Student: The target is PTS sugar transporter subunit IIA from Spirochaetales: MTLLEAIDKSMIKVPLTAASGKEVVEELVSLYADREGLLPGRKDEIISLIMARESLGSTAMENGIAIPHAKIPGLSKPAVMIGVSRLPVPFGDSEHKGTKIFFLVLAPEENPTEHIQILASIAKLCSSSLFVRMLESAKSADDVYQLFFD

The starting minibinder is: MSDVTEEERRFMEEFFEEAMEKFRERNPGVSEEQRRFVEEFVRIILPDHEDNPEQMKVGFQALEAALEGDEELFRRLMERKRELEEEARRRR

Backbone model:
């Protein structure tokens, strides 16, 4: 599955309301949980897996992007949630000035190759400073969605 | 899961340093900012995908193909990476 195949407008939140890294993960996973009708226990499990992965090595980058992600047991296909914050959010333990753009990726534990393609596609797009600035400037989920299909 | 030997780890580190040097040589038009992003991204991915040196090599080649916009090569390399992961899974 490619990044473009995984993009879903209902999985994009602009602006994020969260003020902390964990709250960002909770806010974005809630979009997924609502779409899939997940029970609270499953939602909490997904959040915990992402936070555990982040603790092994922060995914926050110098250009203001973070890619929180985890392998999820029993997941049938990858999922991508995108969030844009108006204010920088502390994410990770680095010297970064904070993170404004979040690509949250859920990968099937049983099919790990699928999420690598998504991560590589994010790397390609976000290596462009123009693309990153367009994401930062987005005013709505629709604006972000159109950047991938324009 | 068995630990990677010190020799294997050293090999992989040397491989990535050489690969990044070759990436810079092949992509002189890539800005310093783009290069630093690629280096950061590789550091993030490695903890998730370092089962063995062959998988790491193919994974980096796929990243390079994606950055160059070679969609056909990227697709082939990701298929090869998938095969390697299935082989490793069968051996565990």
């Amino acid at each position: 599955m490619t990044l473009l195949e995984a993009i879903d407008k209902s999985m994009i939140k602009v602006p994020l309301t969260a003020a902390s890294g964990k709250e960002v993960v909770e806010e974005l996973v809630s979009l997924y949980a609502d779409r899939e009708g997940l029970l609270p226990g499953r939602k909490d499990e997904i959040i915990s897996l992402i936070m555990a992965r982040e603790s092994l090595g922060s995914t926050a980058m110098e250009n203001g992007i973070a890619i929180p992600h985890a392998k999820i047991p029993g997941l049938s296909k990858p999922a991508v949630m995108i969030g844009v914050s108006r204010l920088p959010v502390p994410f990770g333990d680095s010297e970064h000035k904070g993170t404004k753009i979040f690509f949250l990726v859920l990968a099937p534990e049983e099919n790990p190759t699928e999420h690598i393609q998504i991560l590589a596609s994010i790397a390609k797009l976000c290596s462009s400073s123009l693309f990153v600035r367009m994401l930062e400037s987005a005013k709505s989920a629709d604006d972000v969605y159109q950047l991938f299909f324009d | 899961m068995s630990d990677v030997t010190e020799e294997e780890r050293r090999f992989m580190e040397e491989f990535f340093e050489e690969a990044m040097e070759k990436f810079r040589e092949r992509n002189p038009g890539v800005s310093e900012e783009q290069r630093r992003f690629v280096e950061e991204f590789v550091r993030i991915i490695l903890p998730d995908h370092e089962d063995n040196p062959e998988q790491m090599k193919v994974g980096f080649q796929a990243l390079e193909a994606a950055l160059e916009g070679d969609e056909e090569l990227f697709r082939r390399l990701m298929e090869r990476k998938r095969e390697l992961e299935e082989e490793a899974r069968r051996r565990r």

Tutor: All structures and binding effects here are model predictions, not experimental findings.

Student: The first step is Ile44Glu/Arg89Leu. In the binder's helix 2, Ile44 rests on target Thr59 and Met61, and its backbone hydrogen-bonds to Arg53. Arg89, in helix 4, grazes target Glu110. Is this variant a stronger binder?

Tutor: No, it's predicted to be weaker, with no reliable pose. Putting a charge against Met61 may be costly, though either swap could be responsible.

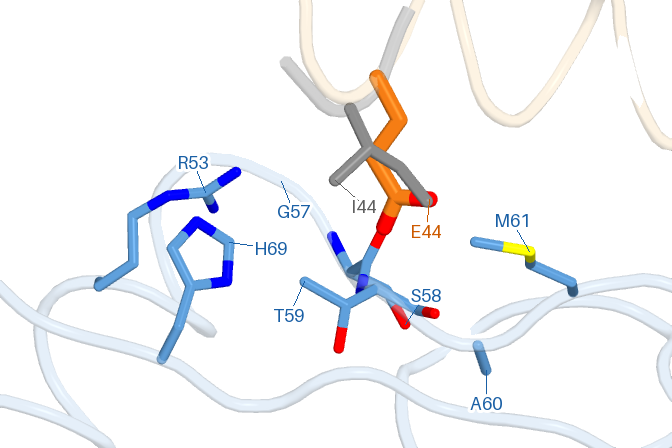
Ile44Glu laid onto the earlier pose near target Arg53, Thr59 and Met61, with the old side chain gray, the new one orange and target residues blue. The close-ups each come from a single predicted structure, whose polar contacts are dashed; only those that persist from model to model count as bonds in the text.

Student: Helix 2's Glu40 lies against target Met61 and Glu62, hydrogen-bonding to the latter's backbone despite their like charges. Helix 3's Ala66 skims target Ala120 and Lys124. Is the binder improved by Glu40Arg/Ala66Leu?

Tutor: It appears not; predicted binding worsens, and the pose becomes uncertain. Arginine might seem a natural partner for Glu62, but losing that backbone bond could matter more.

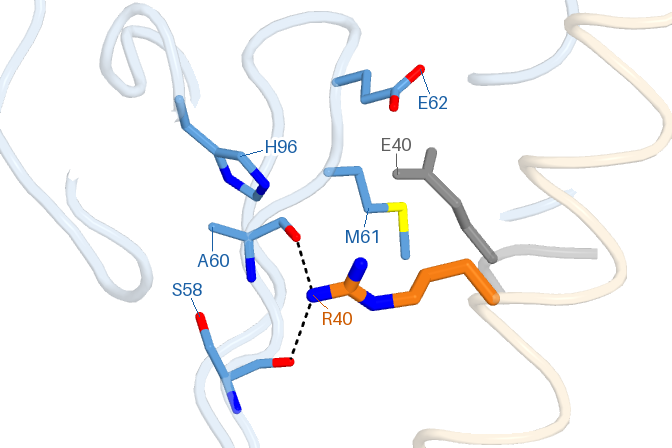
Glu40Arg beside target Met61 and Glu62.

Student: Assess whether Ala66His alone, at that lightly touching position, damages binding.

Tutor: It doesn't; modelled binding is stable. The histidine meets target Ala120 and hydrogen-bonds to Ser121, perhaps too exposed to gain much. The baseline, our best design so far, stays.

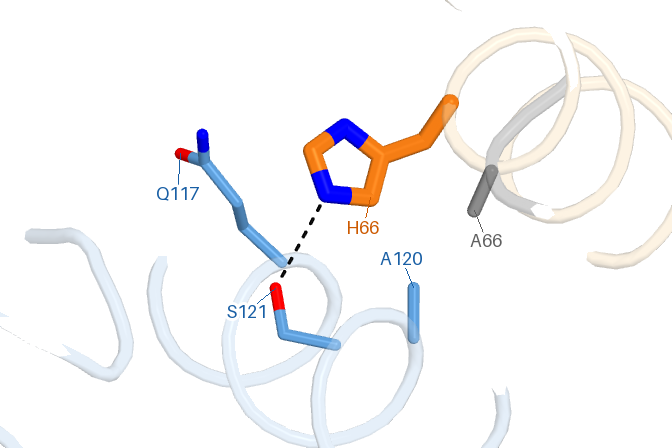
Ala66His with target Gln117, Ala120 and Ser121.

Student: His49 in helix 2 touches target His115. Is His49Phe something I'd regret ordering?

Tutor: No, it improves predicted binding and becomes the baseline. Phenylalanine reaches target His69, Lys71, Ala107, His115 and Leu119, while binder Ile45 gains contacts too. The nonpolar ring probably fills this pocket without burying polar atoms.

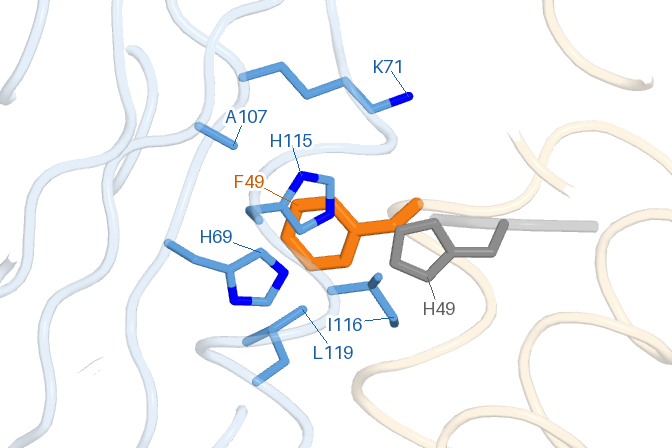
His49Phe among target His69, Lys71, Ala107, His115 and Leu119.

Student: Ala66 still only brushes target Ala120 and Lys124. Tell me if Ala66His compromises binding on this baseline.

Tutor: No, computed binding is intact but no better, so the swap isn't kept. Histidine touches both and hydrogen-bonds to target Ser121 and Lys124. Those bonds may merely replace bonds to water.

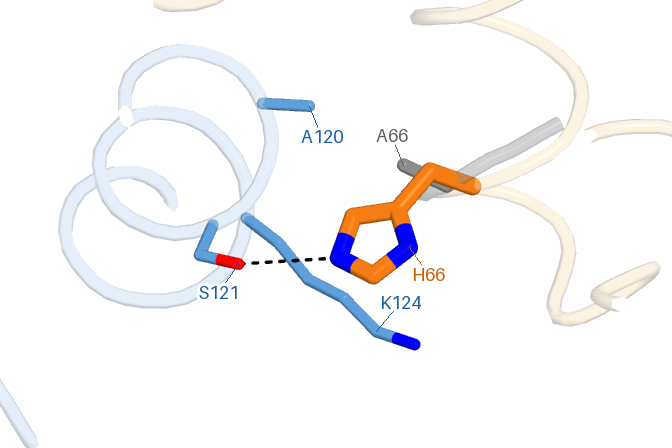
Ala66His with target Ala120, Ser121 and Lys124.

Student: Lys81 in helix 4 leans on target Thr113 and Ile116. If I introduce Lys81Phe, does binding go down?

Tutor: Yes, it's predicted to drop. The ring keeps only Ile116, and binder Ile45 loses its hold on target Thr59, Met61 and Ile67. A rigid, bulky group may fit poorly here.

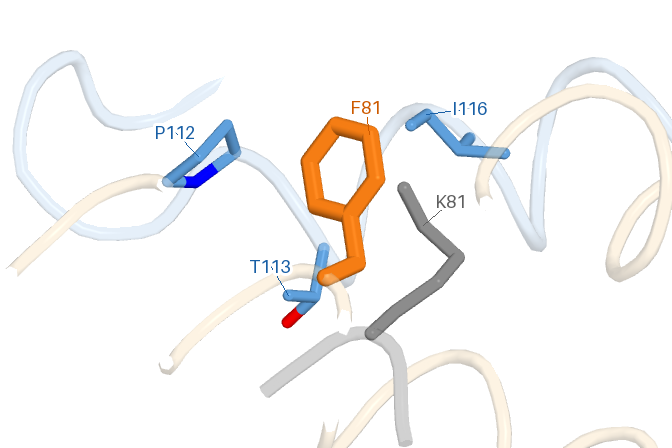
Lys81Phe near target Pro112, Thr113 and Ile116.

Student: Helix 2's Asp48 salt-bridges target Arg53 and hydrogen-bonds to His69 and, through backbone, Lys71. Helix 4's Arg82 touches target Thr113 and pairs with Glu114. Does Asp48Arg/Arg82His make a stronger binder?

Tutor: No, a weaker one is expected. Neither new residue holds a steady contact. Both salt bridges vanish, and target Arg53 and Lys71 probably repel an arginine.

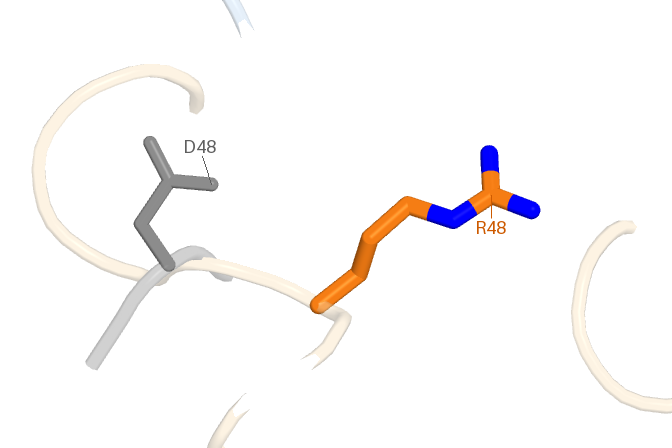
Asp48Arg with the old binder laid onto the new pose, and no target residue near enough to draw.

Student: Like Ala66, the binder's loop residue Gly69 only grazes target Lys124. Is the design improved by Ala66Met/Gly69Glu?

Tutor: It appears not; the prediction hardly changes, and neither is kept. Methionine covers target Ala120 and Lys124, and glutamate salt-bridges Lys124. Exposed charge pairs often gain little over staying hydrated.

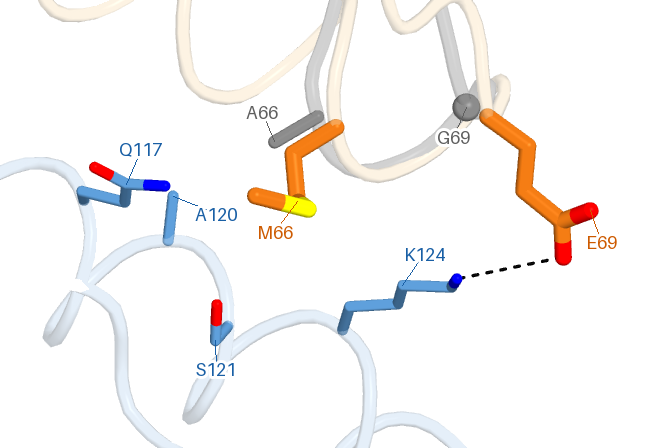
Ala66Met/Gly69Glu near target Ala120 and Lys124.

Student: Helix 2's Arg36 salt-bridges target Glu62, whose backbone binder Glu40 holds. Assess whether Arg36Lys/Glu40Ile damages binding.

Tutor: It does; modelled binding suffers and the pose shifts. Lysine moves to target Ser127, isoleucine sits on Met61 and Ala123, and binder Phe37 leaves Met61 and Asn63. The two lost links to Glu62 probably held this helix in place.

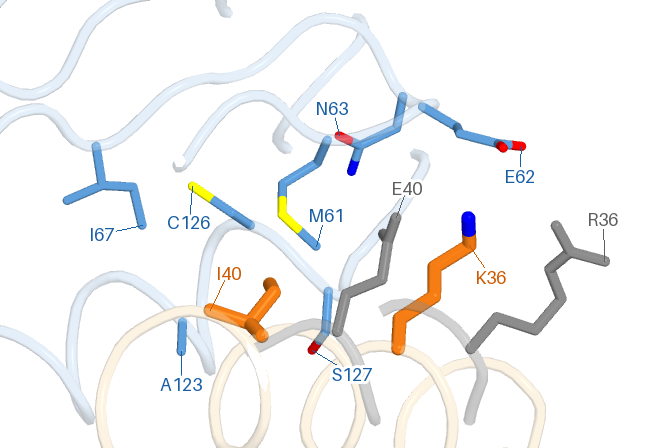
Arg36Lys/Glu40Ile near target Met61, Glu62, Ala123 and Ser127.

Student: Helix 3's Gln55 has no lasting contact, Ala66 skims target Ala120 and Lys124, and Lys81 touches target Thr113 and Ile116. Would I regret ordering Gln55Met/Ala66His/Lys81Ala?

Tutor: No, predicted binding improves, and all three join the baseline. Methionine reaches target Ile116, histidine bonds to Ser121 and Lys124, and alanine nestles against Thr113 with a backbone hydrogen bond. Ala66His alone was neutral, so nonpolar cover on Ile116 and a smaller residue 81 are plausible, though unseparated, explanations.

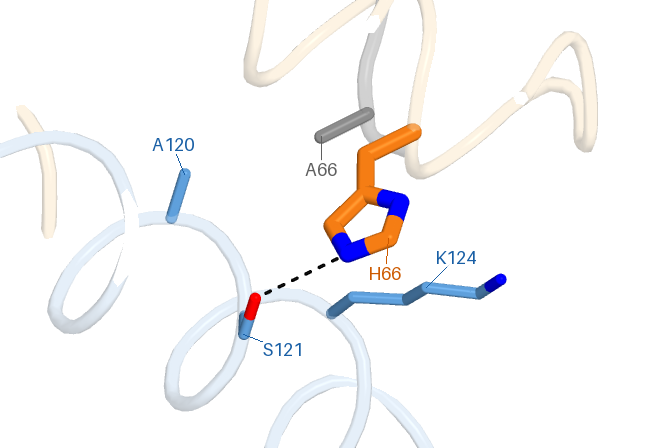
Ala66His beside target Ala120, Ser121 and Lys124.

Student: Helix 2's Phe41 sits among target Met61, Ile67, Leu119 and Ala123, and helix 4's Glu71 salt-bridges target Lys124. Tell me if Phe41Asn/Glu71Gln compromises binding.

Tutor: Yes, severely in the prediction, with no dependable pose. A small polar amide probably can't fill that greasy pocket, and glutamine lacks the charge to pair with Lys124.

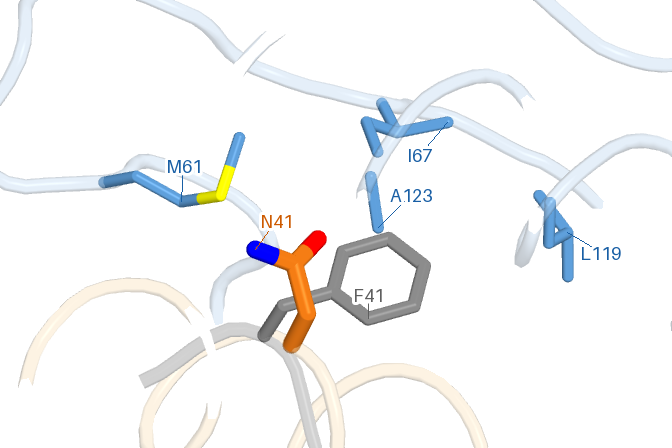
Phe41Asn among target Met61, Ile67, Leu119 and Ala123.

Student: Helix 2's Gln34 hydrogen-bonds to target Ser127, and Glu71 still pairs with target Lys124. If I introduce Gln34Glu/Glu71Arg, does binding go down?

Tutor: Yes, computed binding drops sharply. Glu34 touches Ser127 without the bond, Arg71 finds no partner, and binder His66 lets go of Lys124. Repulsion from that lysine may contribute.

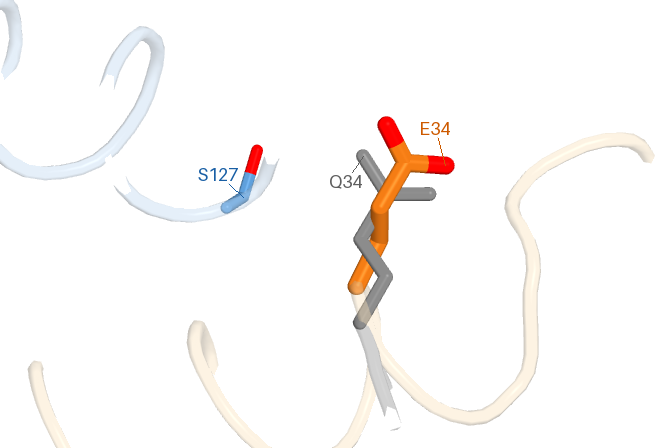
Gln34Glu beside target Ser127.

Student: In helix 3, Met55 covers target Ile116 and Leu63 rests on target Ala120. Is Met55Glu/Leu63Met a stronger binder?

Tutor: No, it's predicted to be much weaker. Glutamate abandons Ile116, probably because its charge prefers water. Met63 keeps Ala120, but binder Glu71 loses its bridge to target Lys124, so the disturbance spreads.

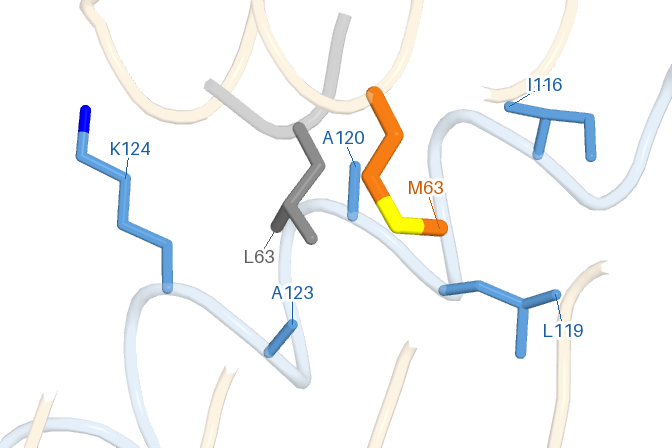
Leu63Met near target Ile116, Ala120 and Lys124.

Student: Helix 4's Glu85 touches target Asn111 and Pro112 and hydrogen-bonds to Thr113's backbone and side chain. Arg89 grazes target Glu110. Is the binder improved by Glu85Pro/Arg89Glu?

Tutor: It appears not; modelled binding worsens. Neither replacement stays in contact. Proline can't make those bonds and may bend the helix, while Glu89 would face a like charge.

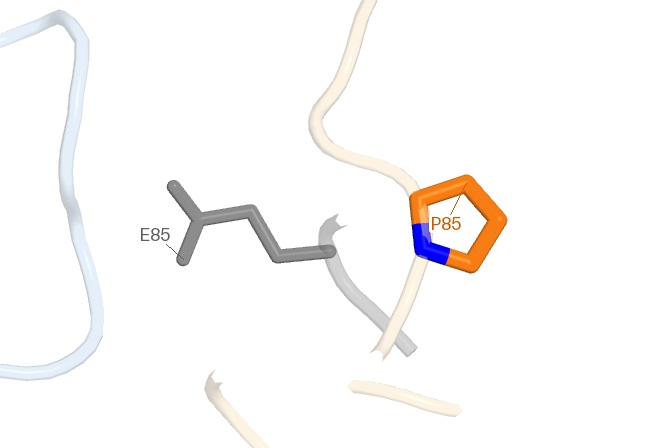
Glu85Pro with the old binder laid onto the new pose, and no target residue within drawing range.

Student: With Gln34 bonded to target Ser127 and Leu63 on target Ala120, assess whether Gln34Arg/Leu63Val damages binding.

Tutor: It doesn't; predicted binding improves, giving a new baseline. Both positions keep their partners. Binder Asp48 gains bonds to target His115 and Lys71, while His66 loses Ser121. The smaller valine may let the binder settle differently, but neither swap is isolated.

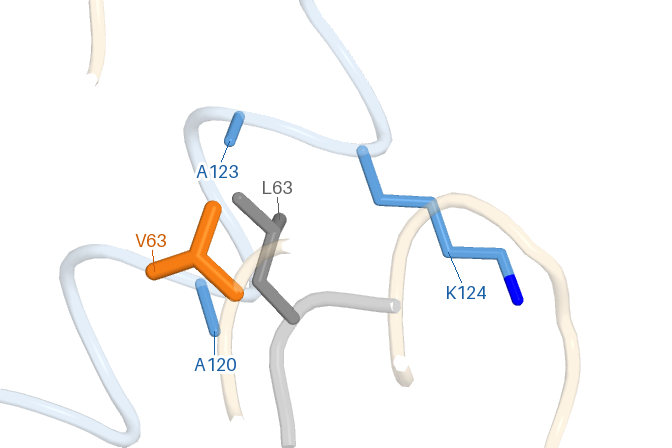
Leu63Val near target Ala120, Ala123 and Lys124.

Student: Asp48 now engages target Arg53, His69, Lys71 and His115, and Glu85 still grips target Thr113. Is Asp48Glu/Glu85Asp an order I'd regret?

Tutor: Probably; expected binding gets far worse. The longer Glu48 keeps its hydrogen bonds but loses the Arg53 salt bridge. The shorter Asp85 touches only target Pro112. Both charges are preserved, so reach seems to matter.

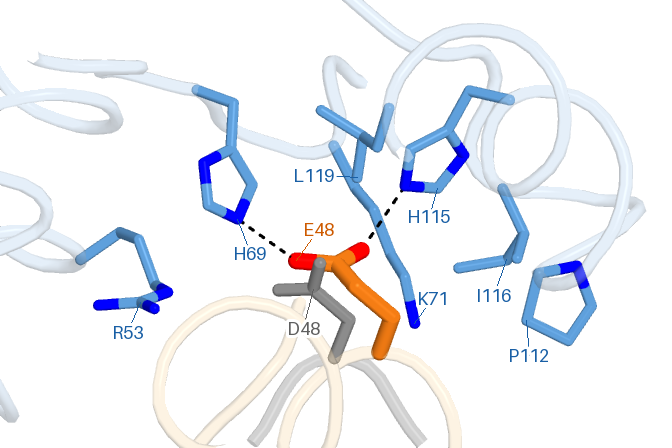
Asp48Glu among target Arg53, His69, Lys71 and His115.

Student: In helix 2, Ile45 touches target Leu119 and Pro47 touches target Arg53. Tell me if Ile45Leu/Pro47Trp compromises binding.

Tutor: No, it's predicted to be about the same, so the baseline stands. Leucine keeps Leu119. Tryptophan lies on target Arg53 and Leu56 and bonds to Leu56's backbone, added contact that brings no evident benefit.

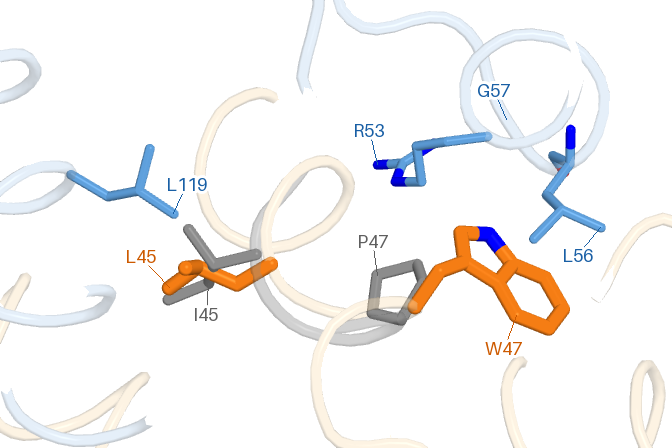
Ile45Leu/Pro47Trp near target Arg53, Leu56 and Leu119.

Student: Helix 2's Val42 has no steady target contact, and Pro47 still touches target Arg53. If I introduce Val42Leu/Pro47Ala, does binding go down?

Tutor: No, computed binding goes up, and both are kept. Leu42 stays off the target and Ala47 barely reaches Arg53, so their contacts don't explain it. Leucine and alanine both favor helices, which may steady helix 2.

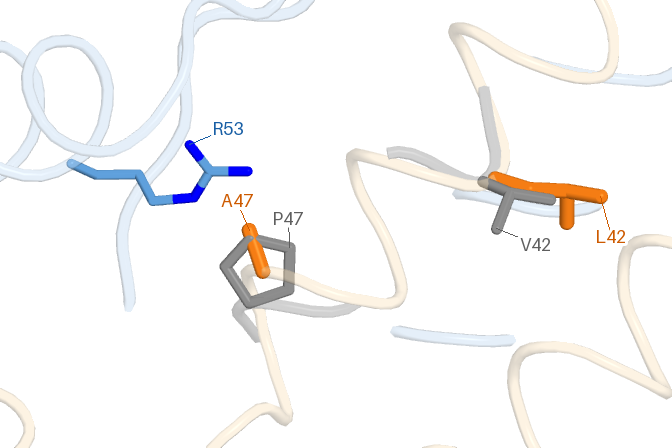
Val42Leu/Pro47Ala near target Arg53.

Student: Which design comes out best?

Tutor: That one, predicted to bind far better than the start, with a confident interface. It carries Gln34Arg/Val42Leu/Pro47Ala/His49Phe/Gln55Met/Leu63Val/Ala66His/Lys81Ala: MSDVTEEERRFMEEFFEEAMEKFRERNPGVSEERRRFVEEFLRIILADFEDNPEMMKVGFQAVEAHLEGDEELFRRLMERARELEEEARRRR

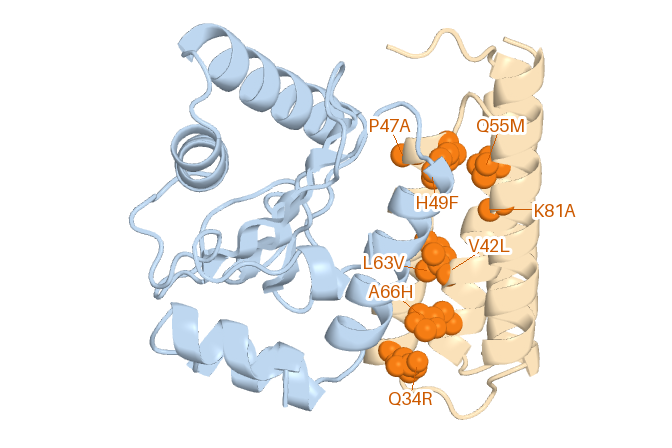
The final complex, with the target pale blue, the binder pale orange and side chains changed from the start as orange spheres.

Student: What does this target want from a binder?

Tutor: The predictions favor a nonpolar center. Binder Phe37 and Phe41 cover the patch around target Met61 and Ala123, with Ile44 and Ile45 alongside, while Phe49 and Met55 cover Pro112 and Ile116. Of these, only Phe49 has its benefit isolated.

Around that center, they favor polar groups with the right charge and length: binder Asp48 for target Arg53 and His69, Glu85 for Thr113, Arg36 and Glu40 for Glu62, and probably Glu71 for Lys124. Compact residues suit binder positions 63 and 81, and position 66 is tolerant.

They disfavor polar replacements at binder positions 41, 44 and 55, a bulky ring at 81, and reversing or resizing the anchoring acids, though most of that evidence comes from paired swaps. Extra contacts at the edge are not enough to improve predicted binding.